The target was an HTH MarR-type domain-containing protein from Clostridia, or possibly a single domain of it: MIQDYNAIPVDTLFNQLNEKANEVYKFVMLYSQYMSEQHYYGVGIPINMVEIHTLTAIEENPGITISQLASMWQRTNSALSQTATKLEQKGYIIRRKDPNNARNVQLYATESGQELSVAHKAYDTMNVTQTLQELSRSCTPQQIDNFFYVLHAYIQLLEQDQE

The starting binder was a nanobody (VHH) of 119 residues: QVQLVESGGGLVQAGGSLRLSCAASGSISDRNIMGWYRQAPGKQRELVAAIASNGLTYYADSVKGRFTISRDNAKNTVYLQMNSLKPGDTAVYYCNLYDNPHISPESYWGQGTQVTVSS

In silico complex, binder last:
Amino acid sequence: MIQDYNAIPVDTLFNQLNEKANEVYKFVMLYSQYMSEQHYYGVGIPINMVEIHTLTAIEENPGITISQLASMWQRTNSALSQTATKLEQKGYIIRRKDPNNARNVQLYATESGQELSVAHKAYDTMNVTQTLQELSRSCTPQQIDNFFYVLHAYIQLLEQDQE
Amino acid sequence: QVQLVESGGGLVQAGGSLRLSCAASGSISDRNIMGWYRQAPGKQRELVAAIASNGLTYYADSVKGRFTISRDNAKNTVYLQMNSLKPGDTAVYYCNLYDNPHISPESYWGQGTQVTVSS
């Protein structure tokens, strides 16, 4: 339901908006911590969420470049290059120069990187499903769907500010 | 501080069945994923099947319809029923516990149990 903010006393509106902003701050802080946590799939080499999602993108797009990954995920080439270096050091990807264009460095998953990516996709699906089931205990399907609609709109608003 | 003990491996002729068990002991959160991986000589370790604490399952394409994973949450024990075994299923099978996947996740491994399928 659309709330008429013009009908609410200024002091009451301020308190209500401040509480909403604090919820967003708390969610971002908790989710950032979750994203930085180490995860253990396969042979026990720890990997974080940024690294494992980057590995899966390479596994699903053989020959992708750093620039293409950066564009896909709205990250800098420097940040993606650092992530790719870590994955290469862990033995999960390799780099190859395009024989027809030496400036074009292409990324590929190794066999161990492919197995890790498969495990990640399975576990991520299971973990997301568990989260949605926990939310369903206190939220309706419409509330959950509406959250994702609003989140998508908010992401687009933030992307427009960055041009 | 979590220990995993696998059992149930062995030698079986093609077309036969085996049942693997893995008991987890120690401090384990209510939200976890238990699974079975396998590694044949000269091959990478691969995920075979997994089951979440809420009962959701995953199976690799190579074992769908032949293997069934189940768990007893009260005993923190996972089972893998392996039917219609093929020589290609020959491997060391490892139990895995992926504990608390969204808050300080921890991963634990068993020592492995050999499964050999003769033609």

The site comprised a helical stretch of the target, roughly from S112 to E134, and a second segment running from the helix around Y34 into the loop E37 to V43. It offered both nonpolar surface, around Y123 and M126, and polar groups such as N127, Q130 and E134. Residues are numbered sequentially along each chain, not by an antibody scheme. All structures and binding outcomes described here were predicted, and none was measured.

The first round introduced S53→N in CDR2, and computed binding went up. The serine had formed a hydrogen bond with target Q130, which the asparagine only grazed, so the local contact did not explain the gain. Elsewhere, binder N54 packed against target Q133 and binder H102 gained a hydrogen bond to target E134, which may have outweighed the loss of some contacts with target N127. This variant became the baseline, the design on which further mutations were made and against which they were judged.

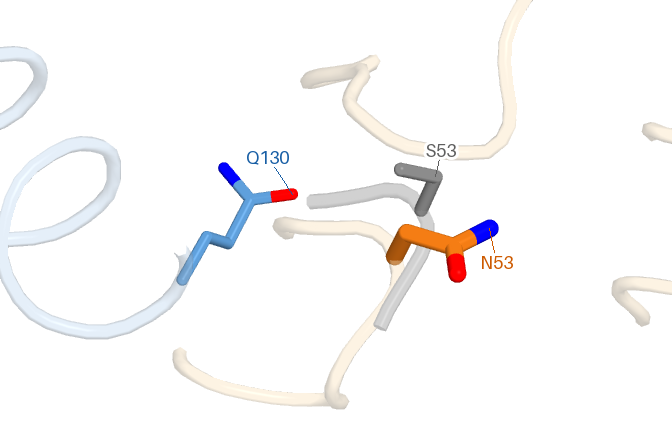
S53→N beside target Q130, with the old side chain in gray, the new one in orange and the target in blue. These views use one predicted model apiece and draw its polar contacts as dashes; the description keeps to bonds found in a majority of the models.

In the second round, S107→P in CDR3 gave a predicted loss. Both residues rested against target Y40, but binder R31 lost its hydrogen bond to the backbone of target N127 and its salt bridge with target E134, while binder L47 left target Y123. Other framework residues gained contacts without making up the difference. Proline restricts the backbone and may have altered how the nanobody sat on the site.

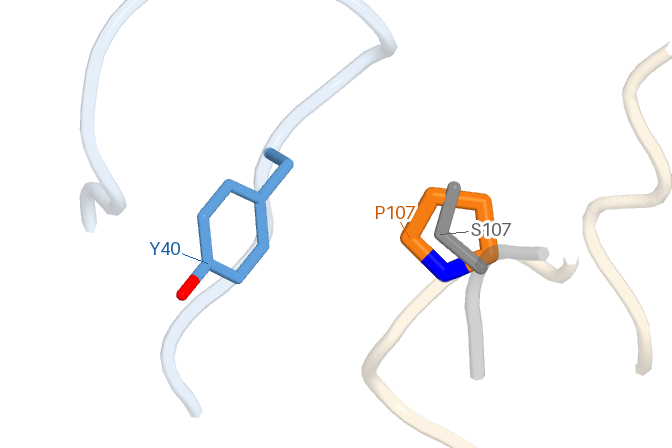
S107→P shown with target Y40.

The third round combined A50→L/Y58→D/Y98→K, and computed binding fell sharply. In the baseline, binder A50 lay against target Y123 and M126, binder Y58 covered target V118 and A122, and binder Y98 packed against target Y123 while hydrogen bonding to target H39. The variant could not be placed reliably on the target. Added bulk and new charges on a largely nonpolar surface were plausible causes, although their effects could not be separated.

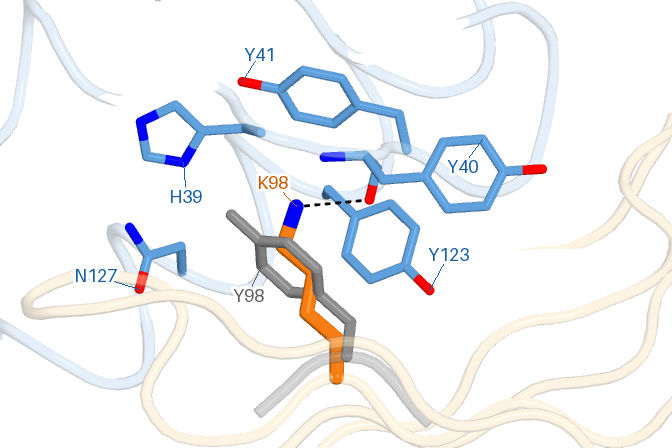
Y98→K among target H39, Y40, Y41, Y123 and N127.

I33→D, made in CDR1 in the fourth round, was expected to reduce affinity greatly. The isoleucine had packed against target Y123 and M126, and with aspartate no dependable binding arrangement emerged. A carboxylate is costly to remove from water, and these aromatic and sulfur-containing side chains probably offered it little compensation.

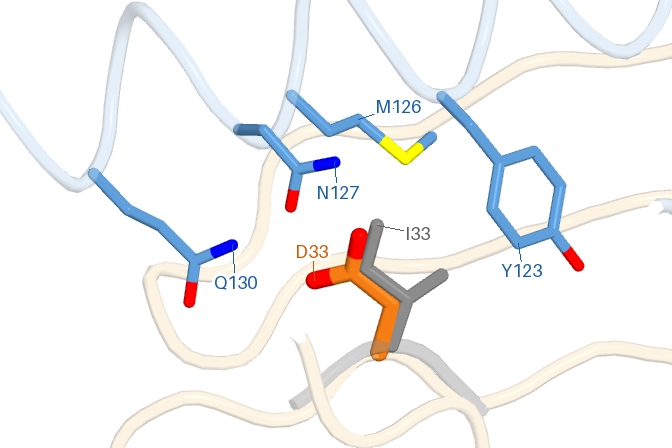
I33→D laid onto the earlier design's pose, with target Y123, M126, N127 and Q130.

The fifth round, R31→Y/N32→Y/S107→Y, produced a large predicted loss. Binder R31 had hydrogen bonded to target T131 and the backbone of N127 and paired with the charge of E134, whereas the tyrosine merely lay against E134. Binder position 32 lost its backbone hydrogen bond to target Q130, although Y107 gained one to the backbone of target Y40. Disruption of the polar contacts of CDR1 was a likely contributor, but no mutation was isolated.

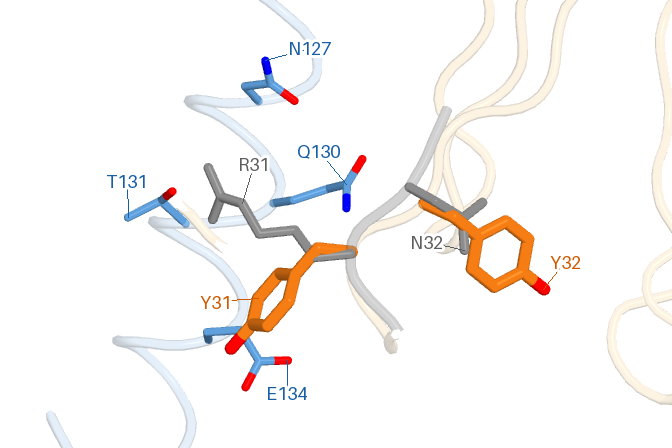
R31→Y/N32→Y facing target N127, Q130, T131 and E134.

With D30→S/T57→D/P105→S in the sixth round, computed binding rose. Binder positions 30 and 57 had little contact with the target before or after. In CDR3, P105 had packed against target H39, whereas the serine hydrogen bonded to that residue's backbone, and binder N100 gained a hydrogen bond to target N127. Unlike proline, serine can donate hydrogen bonds, which may suit this target loop, though the gain could be assigned only to the set. All three mutations joined S53→N in the baseline.

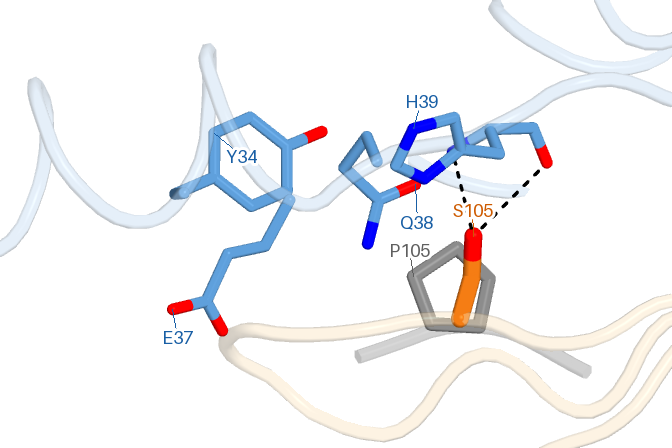
P105→S near target Y34, E37, Q38 and H39.

The seventh round tested H102→Y in CDR3, which lowered predicted affinity. The histidine had both packed against and hydrogen bonded to target E134, while the tyrosine made only glancing contact with target Y34, T131 and E134. The salt bridge from binder R31 to E134 also disappeared. The longer side chain probably could not place its donor where the imidazole had met the carboxylate.

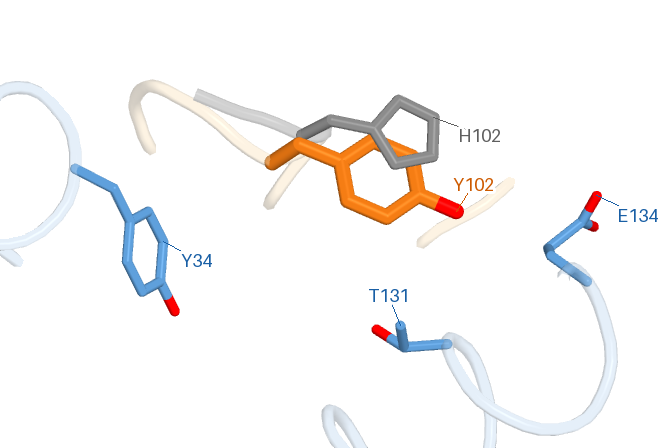
H102→Y with target Y34, T131 and E134.

In the eighth round, D99→Q in CDR3 brought computed binding down. Neither residue contacted the target consistently, so the effect appeared to be indirect. Binder N100 lost its hydrogen bond to target N127, and binder H102 lost its hold on target E134, suggesting that the aspartate helped maintain a loop shape that presented these neighbours.

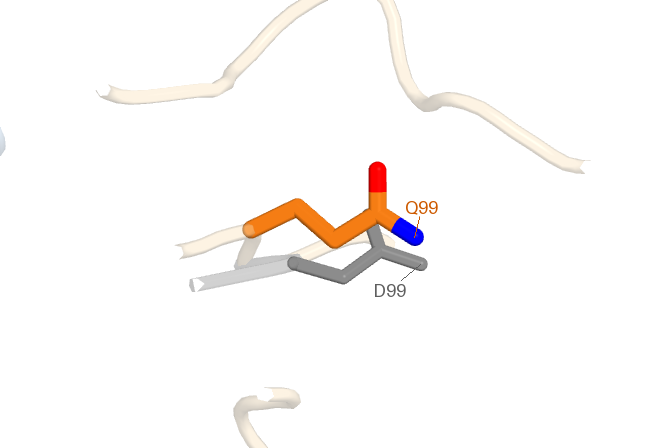
D99→Q, with no target residue close enough to be drawn.

Y98→R followed in the ninth round, with a steep predicted loss. In this baseline, the CDR3 tyrosine packed against target Y123 and hydrogen bonded to target Q38. Arginine lay against target Y41 and Y123 but lacked that bond, and binder R31, A50 and N100 lost contacts with target E134, Y123 and N127, respectively. An aromatic ring seemed to suit this position better than a flexible cation, consistent with the earlier variant containing Y98→K.

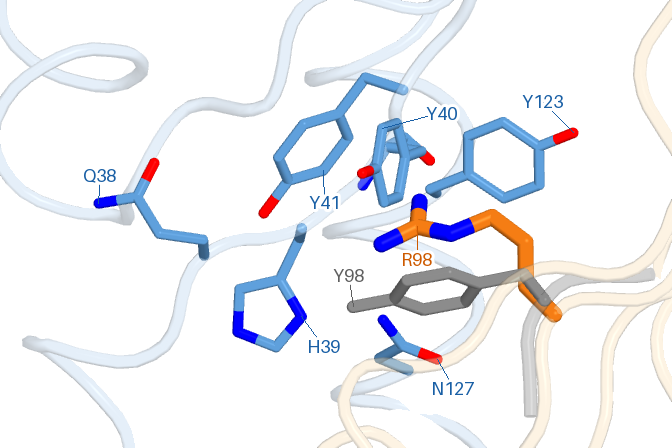
Y98→R among target Q38, H39, Y40, Y41, Y123 and N127.

The tenth round introduced P101→G in CDR3 and yielded a predicted gain. The proline had only brushed target Q38, and the glycine made no consistent contact. New hydrogen bonds appeared elsewhere, from binder R31 to target N127, from the backbone of binder N32 to target Q130, and from binder Y37 to the backbone of target Y41, while some packing against target S112 and E134 was lost. A more flexible loop may have allowed the surrounding interface to settle. The mutation was carried into the baseline.

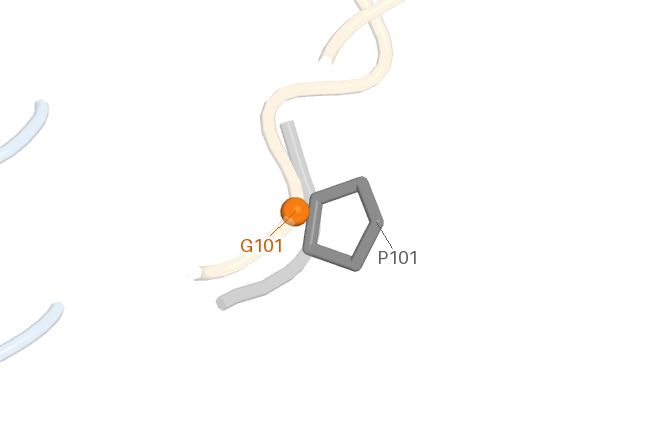
P101→G, with no target residue within drawing distance.

In the eleventh round, A50→R/L56→F/S104→D was expected to reduce affinity severely. Binder A50 had sat against target Y123 and M126, and binder L56 against target T125, M126 and T129, while S104 had scarcely reached the target loop. No trustworthy complex was obtained for the variant. Crowding around target M126 by the larger CDR2 side chains was a reasonable explanation, but an effect of the new aspartate could not be excluded.

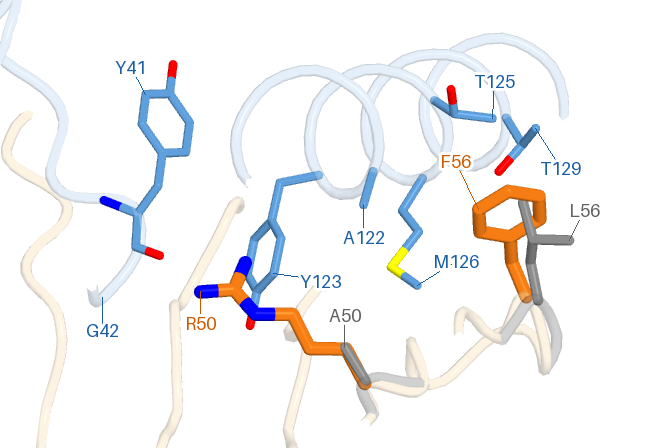
A50→R/L56→F laid onto the earlier design's pose, with target Y41, G42, A122, Y123, T125, M126 and T129.

The twelfth round made R31→S in CDR1, and computed binding declined. Serine still packed against target Q130 and formed a hydrogen bond with target E134, but it did not reproduce the arginine's salt bridge or its hydrogen bonds to target N127 and T131. Spanning these successive helical turns apparently called for the reach and charge of arginine.

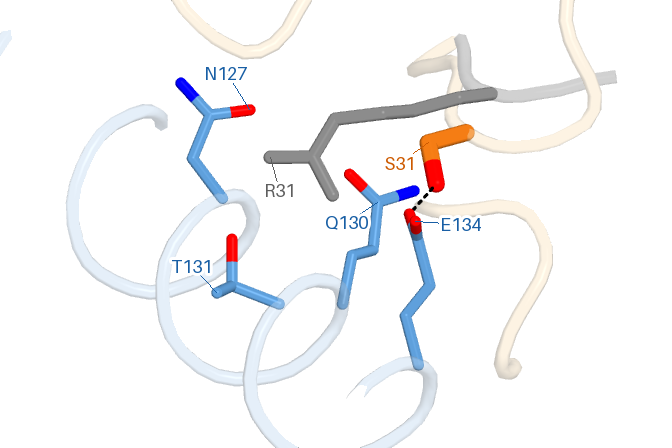
R31→S beside target N127, Q130, T131 and E134.

R31→H/N54→Y/Y58→V, in the thirteenth round, led to a large drop in predicted affinity. Like serine, H31 hydrogen bonded to target E134 without retaining the arginine's wider network. Binder Y54 exchanged the asparagine's hydrogen bond to target T129 for one to the backbone of M126 and spread over T129, Q130 and Q133. Binder V58 kept target A122 but touched M126 in place of V118. The unchanged binder L56 lost its packing on the helix, so displacement of CDR2 may have compounded the change in CDR1.

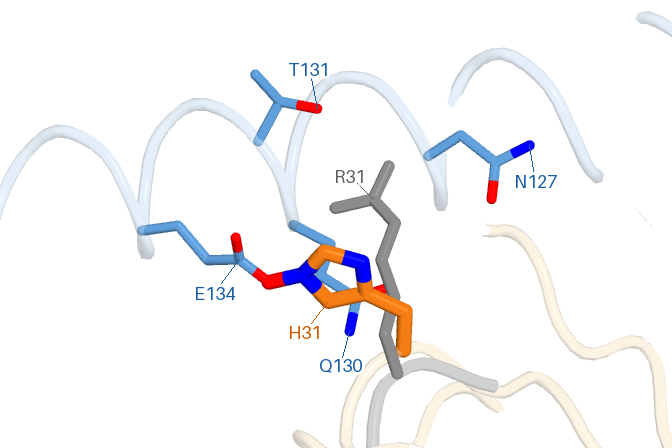
R31→H facing target N127, Q130, T131 and E134.

In the fourteenth round, A50→V in CDR2 sent computed binding far down. Alanine had fitted against target Y123 and M126, whereas the valine variant had no well-defined placement. Because valine is also nonpolar, size and branching were the likely problem. This reading also fitted the combinations that had placed leucine or arginine here.

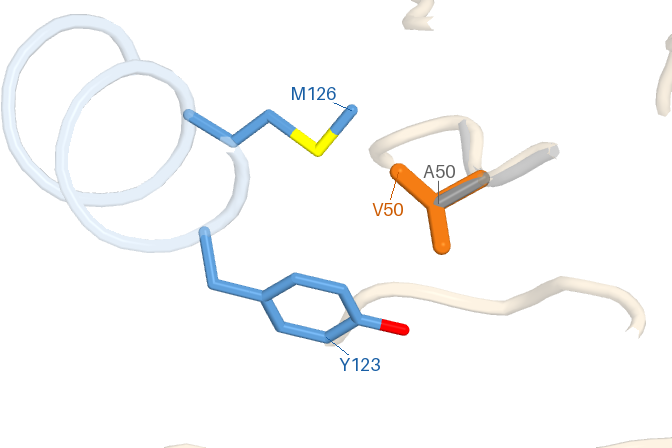
A50→V laid onto the earlier design's pose, with target Y123 and M126.

The fifteenth round tested I103→T in CDR3, and the result was a predicted loss. Isoleucine had packed against target L30, Q33 and Y34, which the smaller, more polar threonine hardly reached. Binder R45 also lost hydrogen bonds to target Y40 and the backbone of G42, although binder Y98 gained one to target H39. Reduced nonpolar contact with this second helix probably contributed.

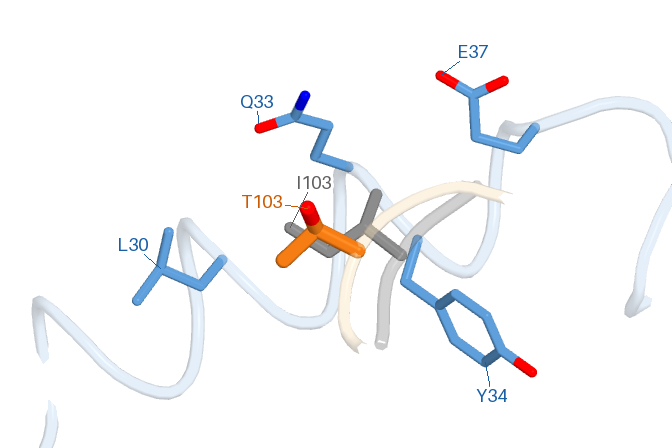
I103→T near target L30, Q33, Y34 and E37.

The best design overall was the baseline established in the tenth round, carrying D30→S/S53→N/T57→D/P101→G/P105→S. Its computed binding was far above that of the starting nanobody, and its interface was modelled with confidence.

Its sequence was: QVQLVESGGGLVQAGGSLRLSCAASGSISSRNIMGWYRQAPGKQRELVAAIANNGLDYYADSVKGRFTISRDNAKNTVYLQMNSLKPGDTAVYYCNLYDNGHISSESYWGQGTQVTVSS

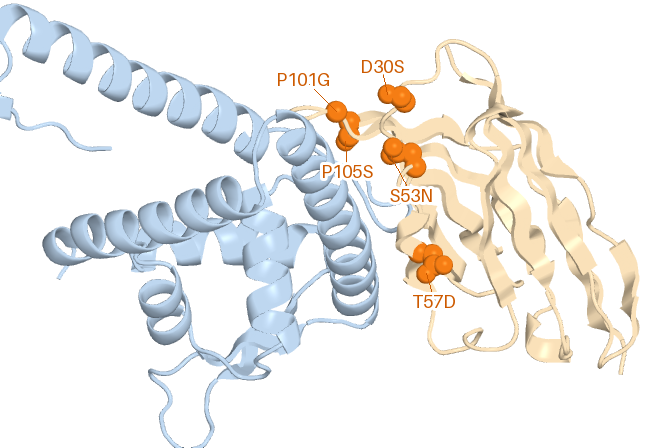
The whole final complex, with the target in pale blue, the binder in pale orange and the side chains that differ from the start as orange spheres.

Taken together, the predictions favored a binder that covered target Y123 and M126 with closely fitting, uncharged side chains: a hydrophobic I33, a small A50 and an aromatic Y98. Binder L56 and Y58 extended this surface along the helix, though they were changed only in combinations, and the nonpolar I103 covered target L30, Q33 and Y34. At the polar end of the site, from target N127 to E134, the preferred partners were a long, positively charged R31 and a hydrogen-bonding H102, accompanied by binder N53, N54 and N100. Framework residues Y37, R45 and W109 engaged the target loop but were not varied.

The predicted gains came from the margins of the interface, with asparagine at binder position 53, glycine at 101 and the combination that included serine at 105. The predictions argued against charge at binder positions 33 and 98, added bulk at 50, replacement of R31 or H102, and a smaller polar residue at 103. They also disfavored glutamine at 99 and proline at 107, where CDR3 appeared to influence contacts made by other residues.